# Side-chain changes in a minibinder against bacterial thioredoxin

The target is bacterial thioredoxin, a small protein that reduces disulfide bonds in other proteins. The site considered here takes in the active-site loop, the loops beside it and the edge of a nearby strand.

Target sequence: MAVTNVTDADFANETNEGLVLADLGAPWCGPCKMIAPVLEELDAEMSGKAKIVKLDVDQNPETAQEYGVMSIPTLLFFKDGELVDKKVGFKSREELAETLNQHQ

Starting sequence of the 71-residue binder: QEKKYLLEYNGKEYIALLKPYKKGQYRFDVYDKNGFPLFIILLPPGEIIEEDTLTVEIDGKDVTFTIKEIN

Every structure and outcome below is a computed estimate, presumably reasonable but never measured. Each round alters the running best, initially the starting design, and is judged against it.

At the start, binder strand 4 makes backbone hydrogen bonds with target M70 and I72. Binder strands 2 and 3 face target W28 and the stretch from V57 to Q65, while strand 5 and the following loop reach target K86, V88 and K91.

## The flanking strands and outer surface

Round 1 examines T55→V with I58→W, and the prediction is essentially unchanged binding. Both lie in binder strand 5. Position 55 only grazes target M70 with either side chain. The tryptophan keeps the isoleucine's contact with target V88 and also reaches S71, but the added surface brings no evident benefit, and neither change is kept.

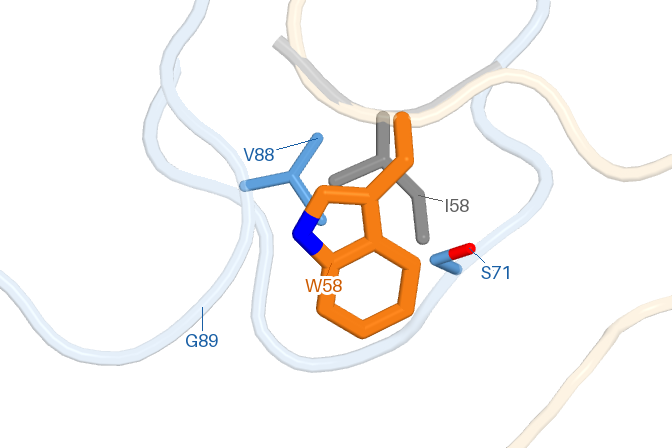
I58→W beside target S71, V88 and G89, with the old side chain gray, the new one orange and target residues blue. Only one of the repeated predictions is pictured each time, with dashes for its possible hydrogen bonds; only those that persist from model to model count as bonds in the text.

For D52→K with E69→R in round 2, the computed verdict is better, and both are carried forward. Neither binder position, in a loop and strand 6 respectively, holds a lasting target contact before or after. Binder Y21 moves its hydrogen bond from the backbone of target V57 to that of P61. The contacts do not explain the gain, and neither charge reversal can be credited alone.

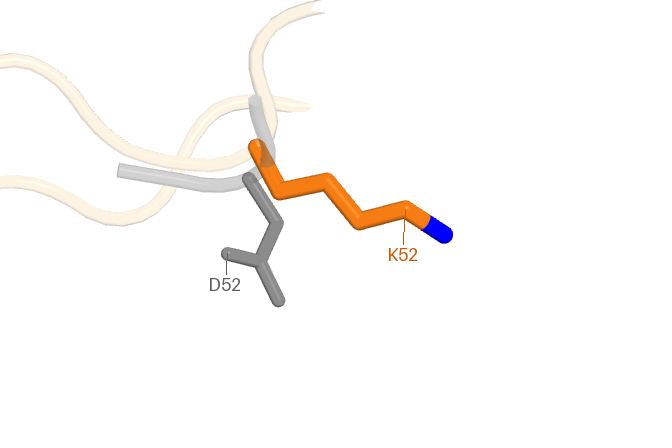
D52→K, with no target residue near enough to draw.

Computed against the running best, Q25→Y in round 3 is unfavorable and is dropped. The strand 3 glutamine only brushes target Q65, whereas tyrosine lies against it and forms a hydrogen bond. Meanwhile binder K22 loses its own hydrogen bond to Q65 and its salt bridge with target E62, so the new contact may come at a neighbor's expense.

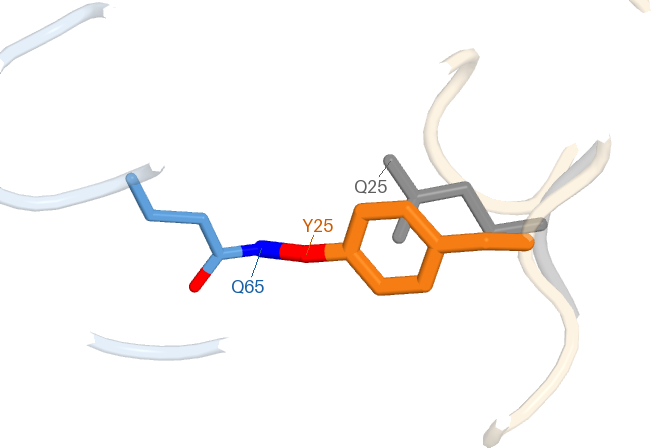
Q25→Y near target Q65, with the old binder laid onto the new pose.

Introducing D59→Y in round 4 lowers predicted affinity, so the aspartate stays. This binder loop residue hydrogen-bonds to the backbone of target V88 and pairs with K91. Tyrosine trades both for contact with target G89, while binder E57 replaces I58 against V88 and gains a backbone hydrogen bond to target S71. Either the lost polar contacts or the ring's placement could be responsible.

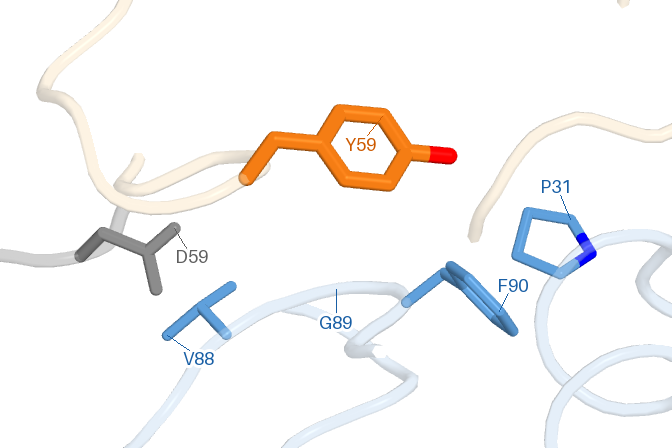
D59→Y near target P31, V88, G89 and F90, with the old binder laid onto the new pose.

The binding prediction for K22→N in round 5 is about the same, and the change is not adopted. Asparagine in binder strand 2 still touches target P61 and hydrogen-bonds to Q65, but cannot form the lysine's salt bridge with E62. That charge pair appears dispensable.

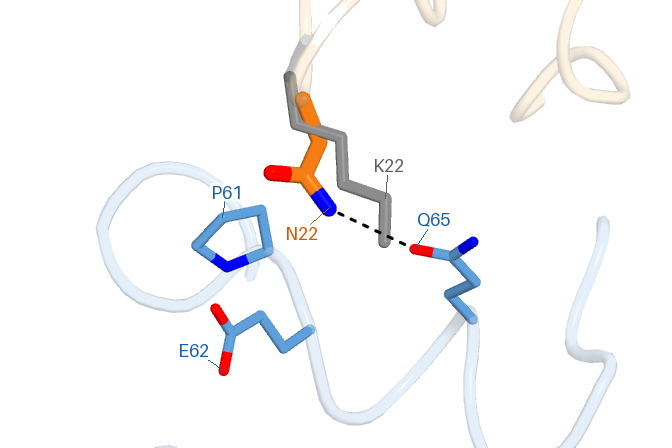
K22→N beside target P61, E62 and Q65.

Round 6 tests D59→M, which has no clear predicted effect and is set aside. Methionine merely skims target V88 and G89, and binder E57 and I58 rearrange as they do with tyrosine. Both polar contacts of the aspartate disappear here too, so their loss alone is unlikely to explain round 4.

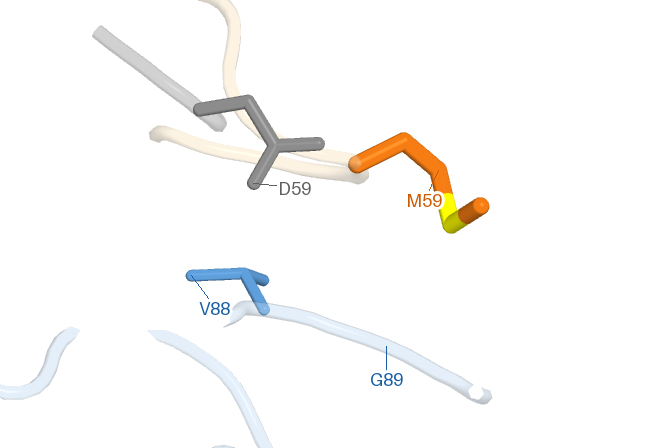
D59→M near target V88 and G89, with the old binder laid onto the new pose.

For G24→D in round 7, the computed verdict is a tie, and glycine remains. Neither residue in this binder loop engages the target steadily. Binder Y21 regains its hydrogen bond to the backbone of target V57, to no apparent advantage.

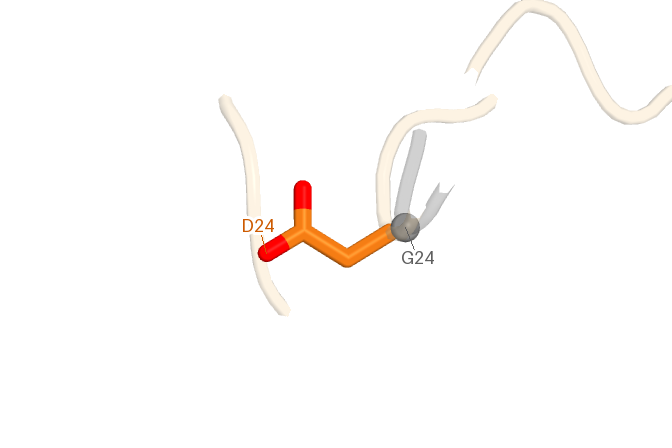
G24→D, with no target residue within drawing distance.

Computed against the running best, L38→M in round 8 is neutral and is not retained. The strand 4 leucine lightly touches target C29 and P31, and methionine brushes only P31. Exchanging one loosely engaged hydrophobic side chain for another probably alters little.

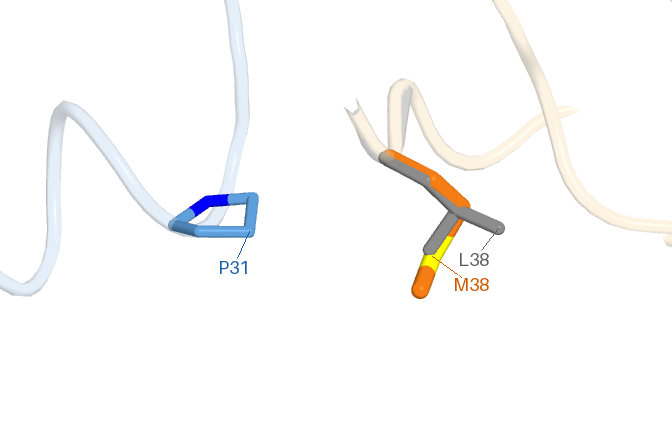
L38→M beside target P31.

Introducing K22→D in round 9 leaves predicted affinity about level, and lysine stays. Aspartate keeps contact with target P61 but loses E62 and Q65, while binder Y21 and Q25 take up contacts with Q65. Such compensation may explain why even a reversed charge is tolerated.

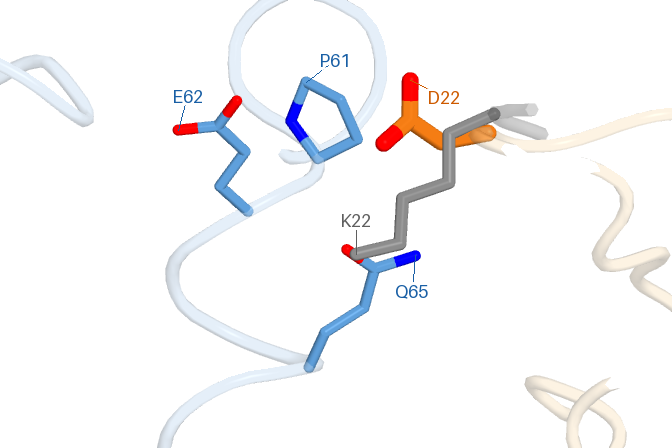
K22→D beside target P61, E62 and Q65.

The binding prediction for D59→F in round 10 shows no real change, so the running best stands. Phenylalanine gives up the aspartate's polar contacts and only grazes target V88, from which binder I58 withdraws. An aromatic ring as such thus seems tolerable, and the tyrosine penalty may reflect its hydroxyl or its position against target G89.

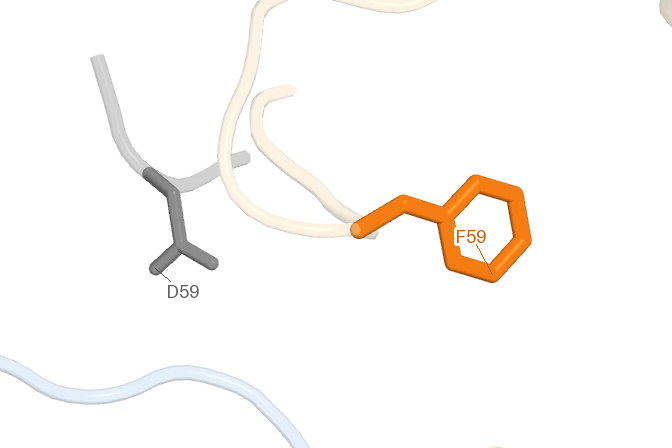
D59→F, with the old binder laid onto the new pose and no target residue close enough to draw.

## Strand 4 at the active-site loop, and strand 1

Round 11 examines I40→V, which is predicted to enhance binding greatly and is carried forward. The strand 4 isoleucine rests against target W28 and I72 and shares a backbone hydrogen bond with I72. Valine, one carbon smaller, preserves all of this and also meets target C29 and P31.

The pose shifts as well. Binder Y21 and K22 leave target P61, and Y21 settles against target W28 and D58, hydrogen-bonding to the latter. A plausible reading is that the smaller side chain, still β-branched and suited to a strand, lets the binder sit more snugly against the active-site loop.

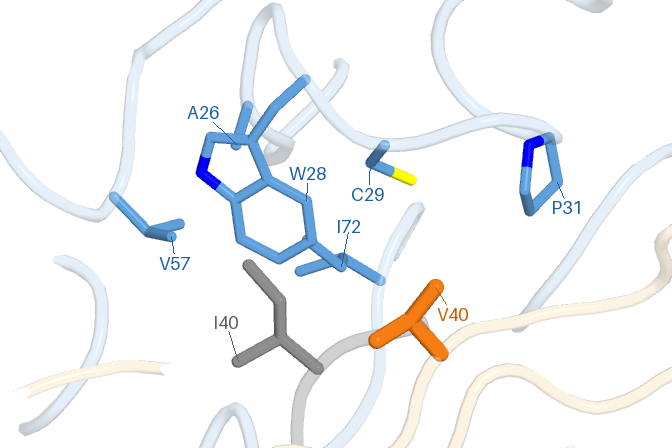
I40→V among target A26, W28, C29, P31, V57 and I72.

For Y9→D in round 12, the computed verdict is better, and the change joins the running best. Neither tyrosine nor aspartate at this position in binder strand 1 makes a persistent target contact, so the interface offers no explanation.

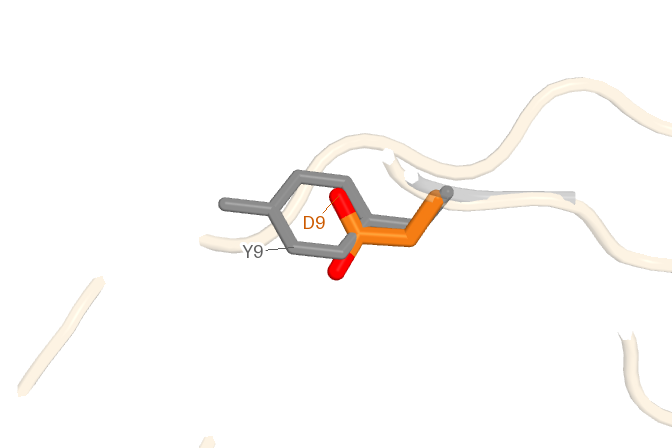
Y9→D, with no target residue near enough to draw.

## Strands 4 and 5 and the adjoining loop

Computed against the running best, L42→V with D59→A in round 13 is strongly unfavorable and is discarded. In binder strand 4, valine keeps the backbone hydrogen bond with target M70 but loses the leucine's packing against W28 and I72. Alanine touches target K87 and V88 but lacks the aspartate's hydrogen bond and salt bridge. Binder V40 also loses its packing with target I72, and binder E57 parts from target K86. This round alone cannot divide the loss between the changes.

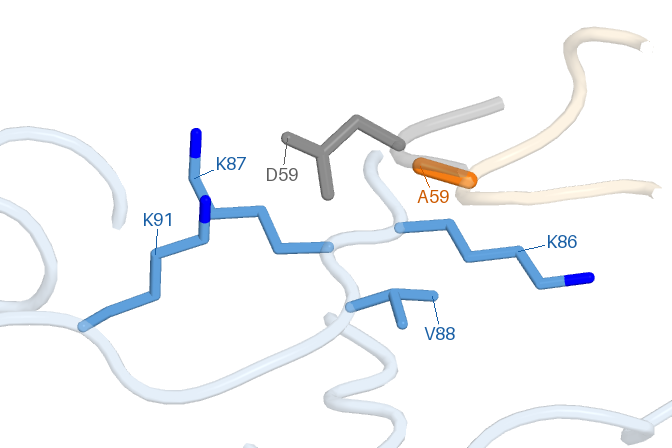
D59→A beside target K86, K87, V88 and K91.

Introducing V40→M with E57→V in round 14 sharply lowers predicted affinity, and neither is kept. Methionine retains the backbone hydrogen bond but no longer packs with target P31 or I72, and binder P37 and L42 lose target P31 and W28 respectively. In strand 5, valine cannot replace the glutamate's salt bridge with target K86. Poorer central packing and the missing charge pair may both contribute.

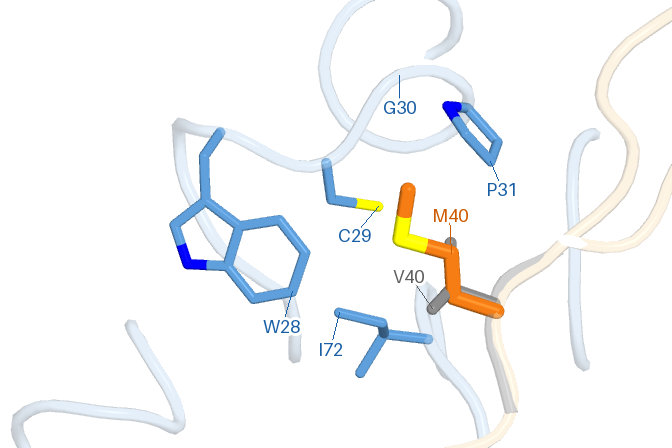
V40→M among target W28, C29, G30, P31 and I72.

The binding prediction for E57→K with D59→T in round 15 is a large loss, and both acids remain. The new lysine lies against target M70 instead of K86. Threonine contacts target K86, K87 and V88 without the aspartate's polar bonds. The salt bridges to target K86 and K91 both vanish, and an added positive charge probably suits this lysine-rich edge poorly, although the separate effects are unresolved.

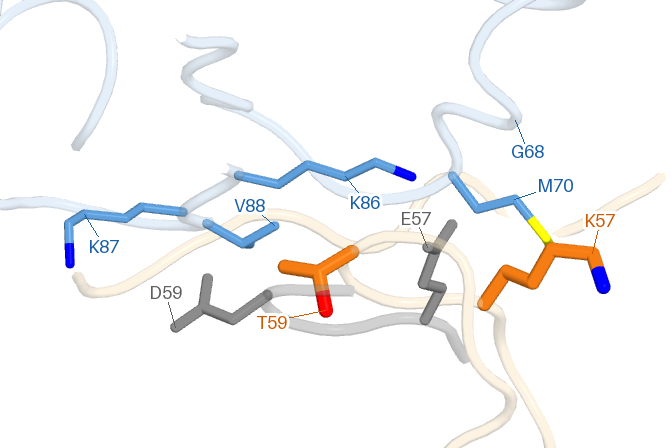
D59→T and E57→K near target G68, M70, K86, K87 and V88, with the old binder laid onto the new pose.

Round 16 tests V40→W, which is predicted to reduce binding and is dropped. Tryptophan keeps the backbone hydrogen bond and contacts with target W28, C29 and P31, but loses the packing against I72. Binder P37, L42 and V56 lose their contacts with target P31, W28 and M70 respectively, suggesting that the bulky ring holds its neighbors away.

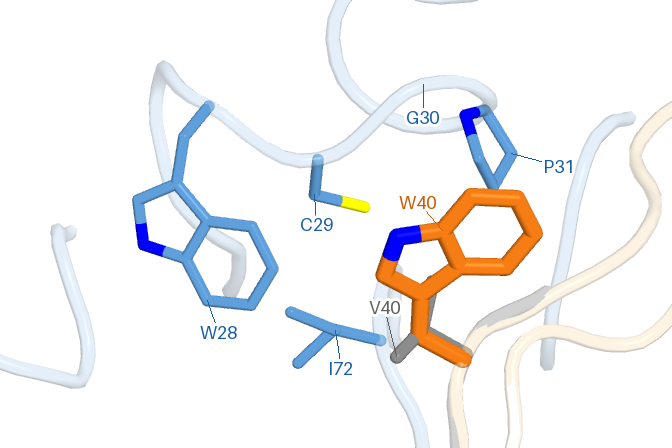
V40→W among target W28, C29, G30, P31 and I72.

For L42→V alone in round 17, the computed verdict is worse, so leucine stays. The backbone hydrogen bond with target M70 survives, but valine seems too short to reach W28 and I72. The loss is milder than in round 13, which suggests that D59→A adds to the damage there, even though D59 tolerates some replacements in the earlier pose.

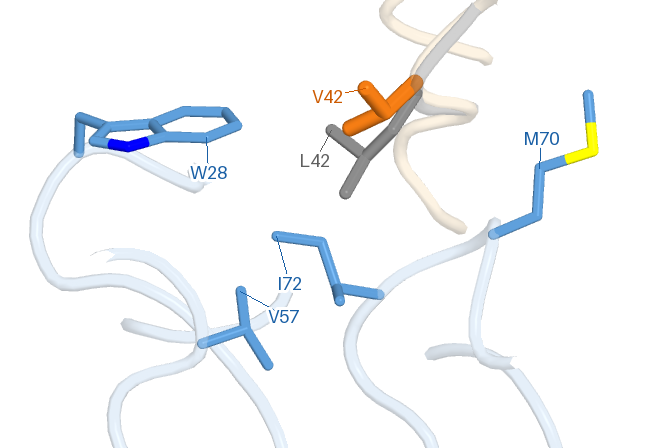
L42→V among target W28, V57, M70 and I72.

## The interface as a whole

The best design carries Y9→D, I40→V, D52→K and E69→R, and is predicted to bind far better than the start.

Final sequence: QEKKYLLEDNGKEYIALLKPYKKGQYRFDVYDKNGFPLFVILLPPGEIIEEKTLTVEIDGKDVTFTIKRIN

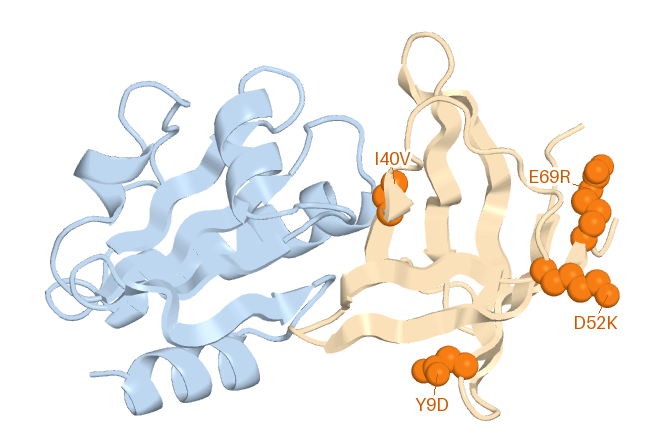
The final complex, with the target pale blue, the binder pale orange and side chains that differ from the start as orange spheres.

The predictions favor a binder strand that pairs with the backbone of target M70 and I72 and presents closely fitted hydrophobic side chains to W28 and I72. Of the residues tried, valine suits binder position 40 and the longer leucine suits position 42. On one flank, binder Y21 meets target W28 and D58. Binder K22 also pairs with D58, although its charge appears dispensable in the earlier pose. On the other flank, binder V56 and I58 cover target M70 and V88, and acids at binder positions 57 and 59 are favored opposite target K86 and K91, on evidence drawn mostly from paired changes.

The modelled preference also includes D9 and the K52 and R69 pair on the binder, for reasons the contacts do not reveal. The predictions weigh against extra bulk at position 40, shortening position 42, tyrosine at 25 or 59, and removing both acids that face the target's lysines.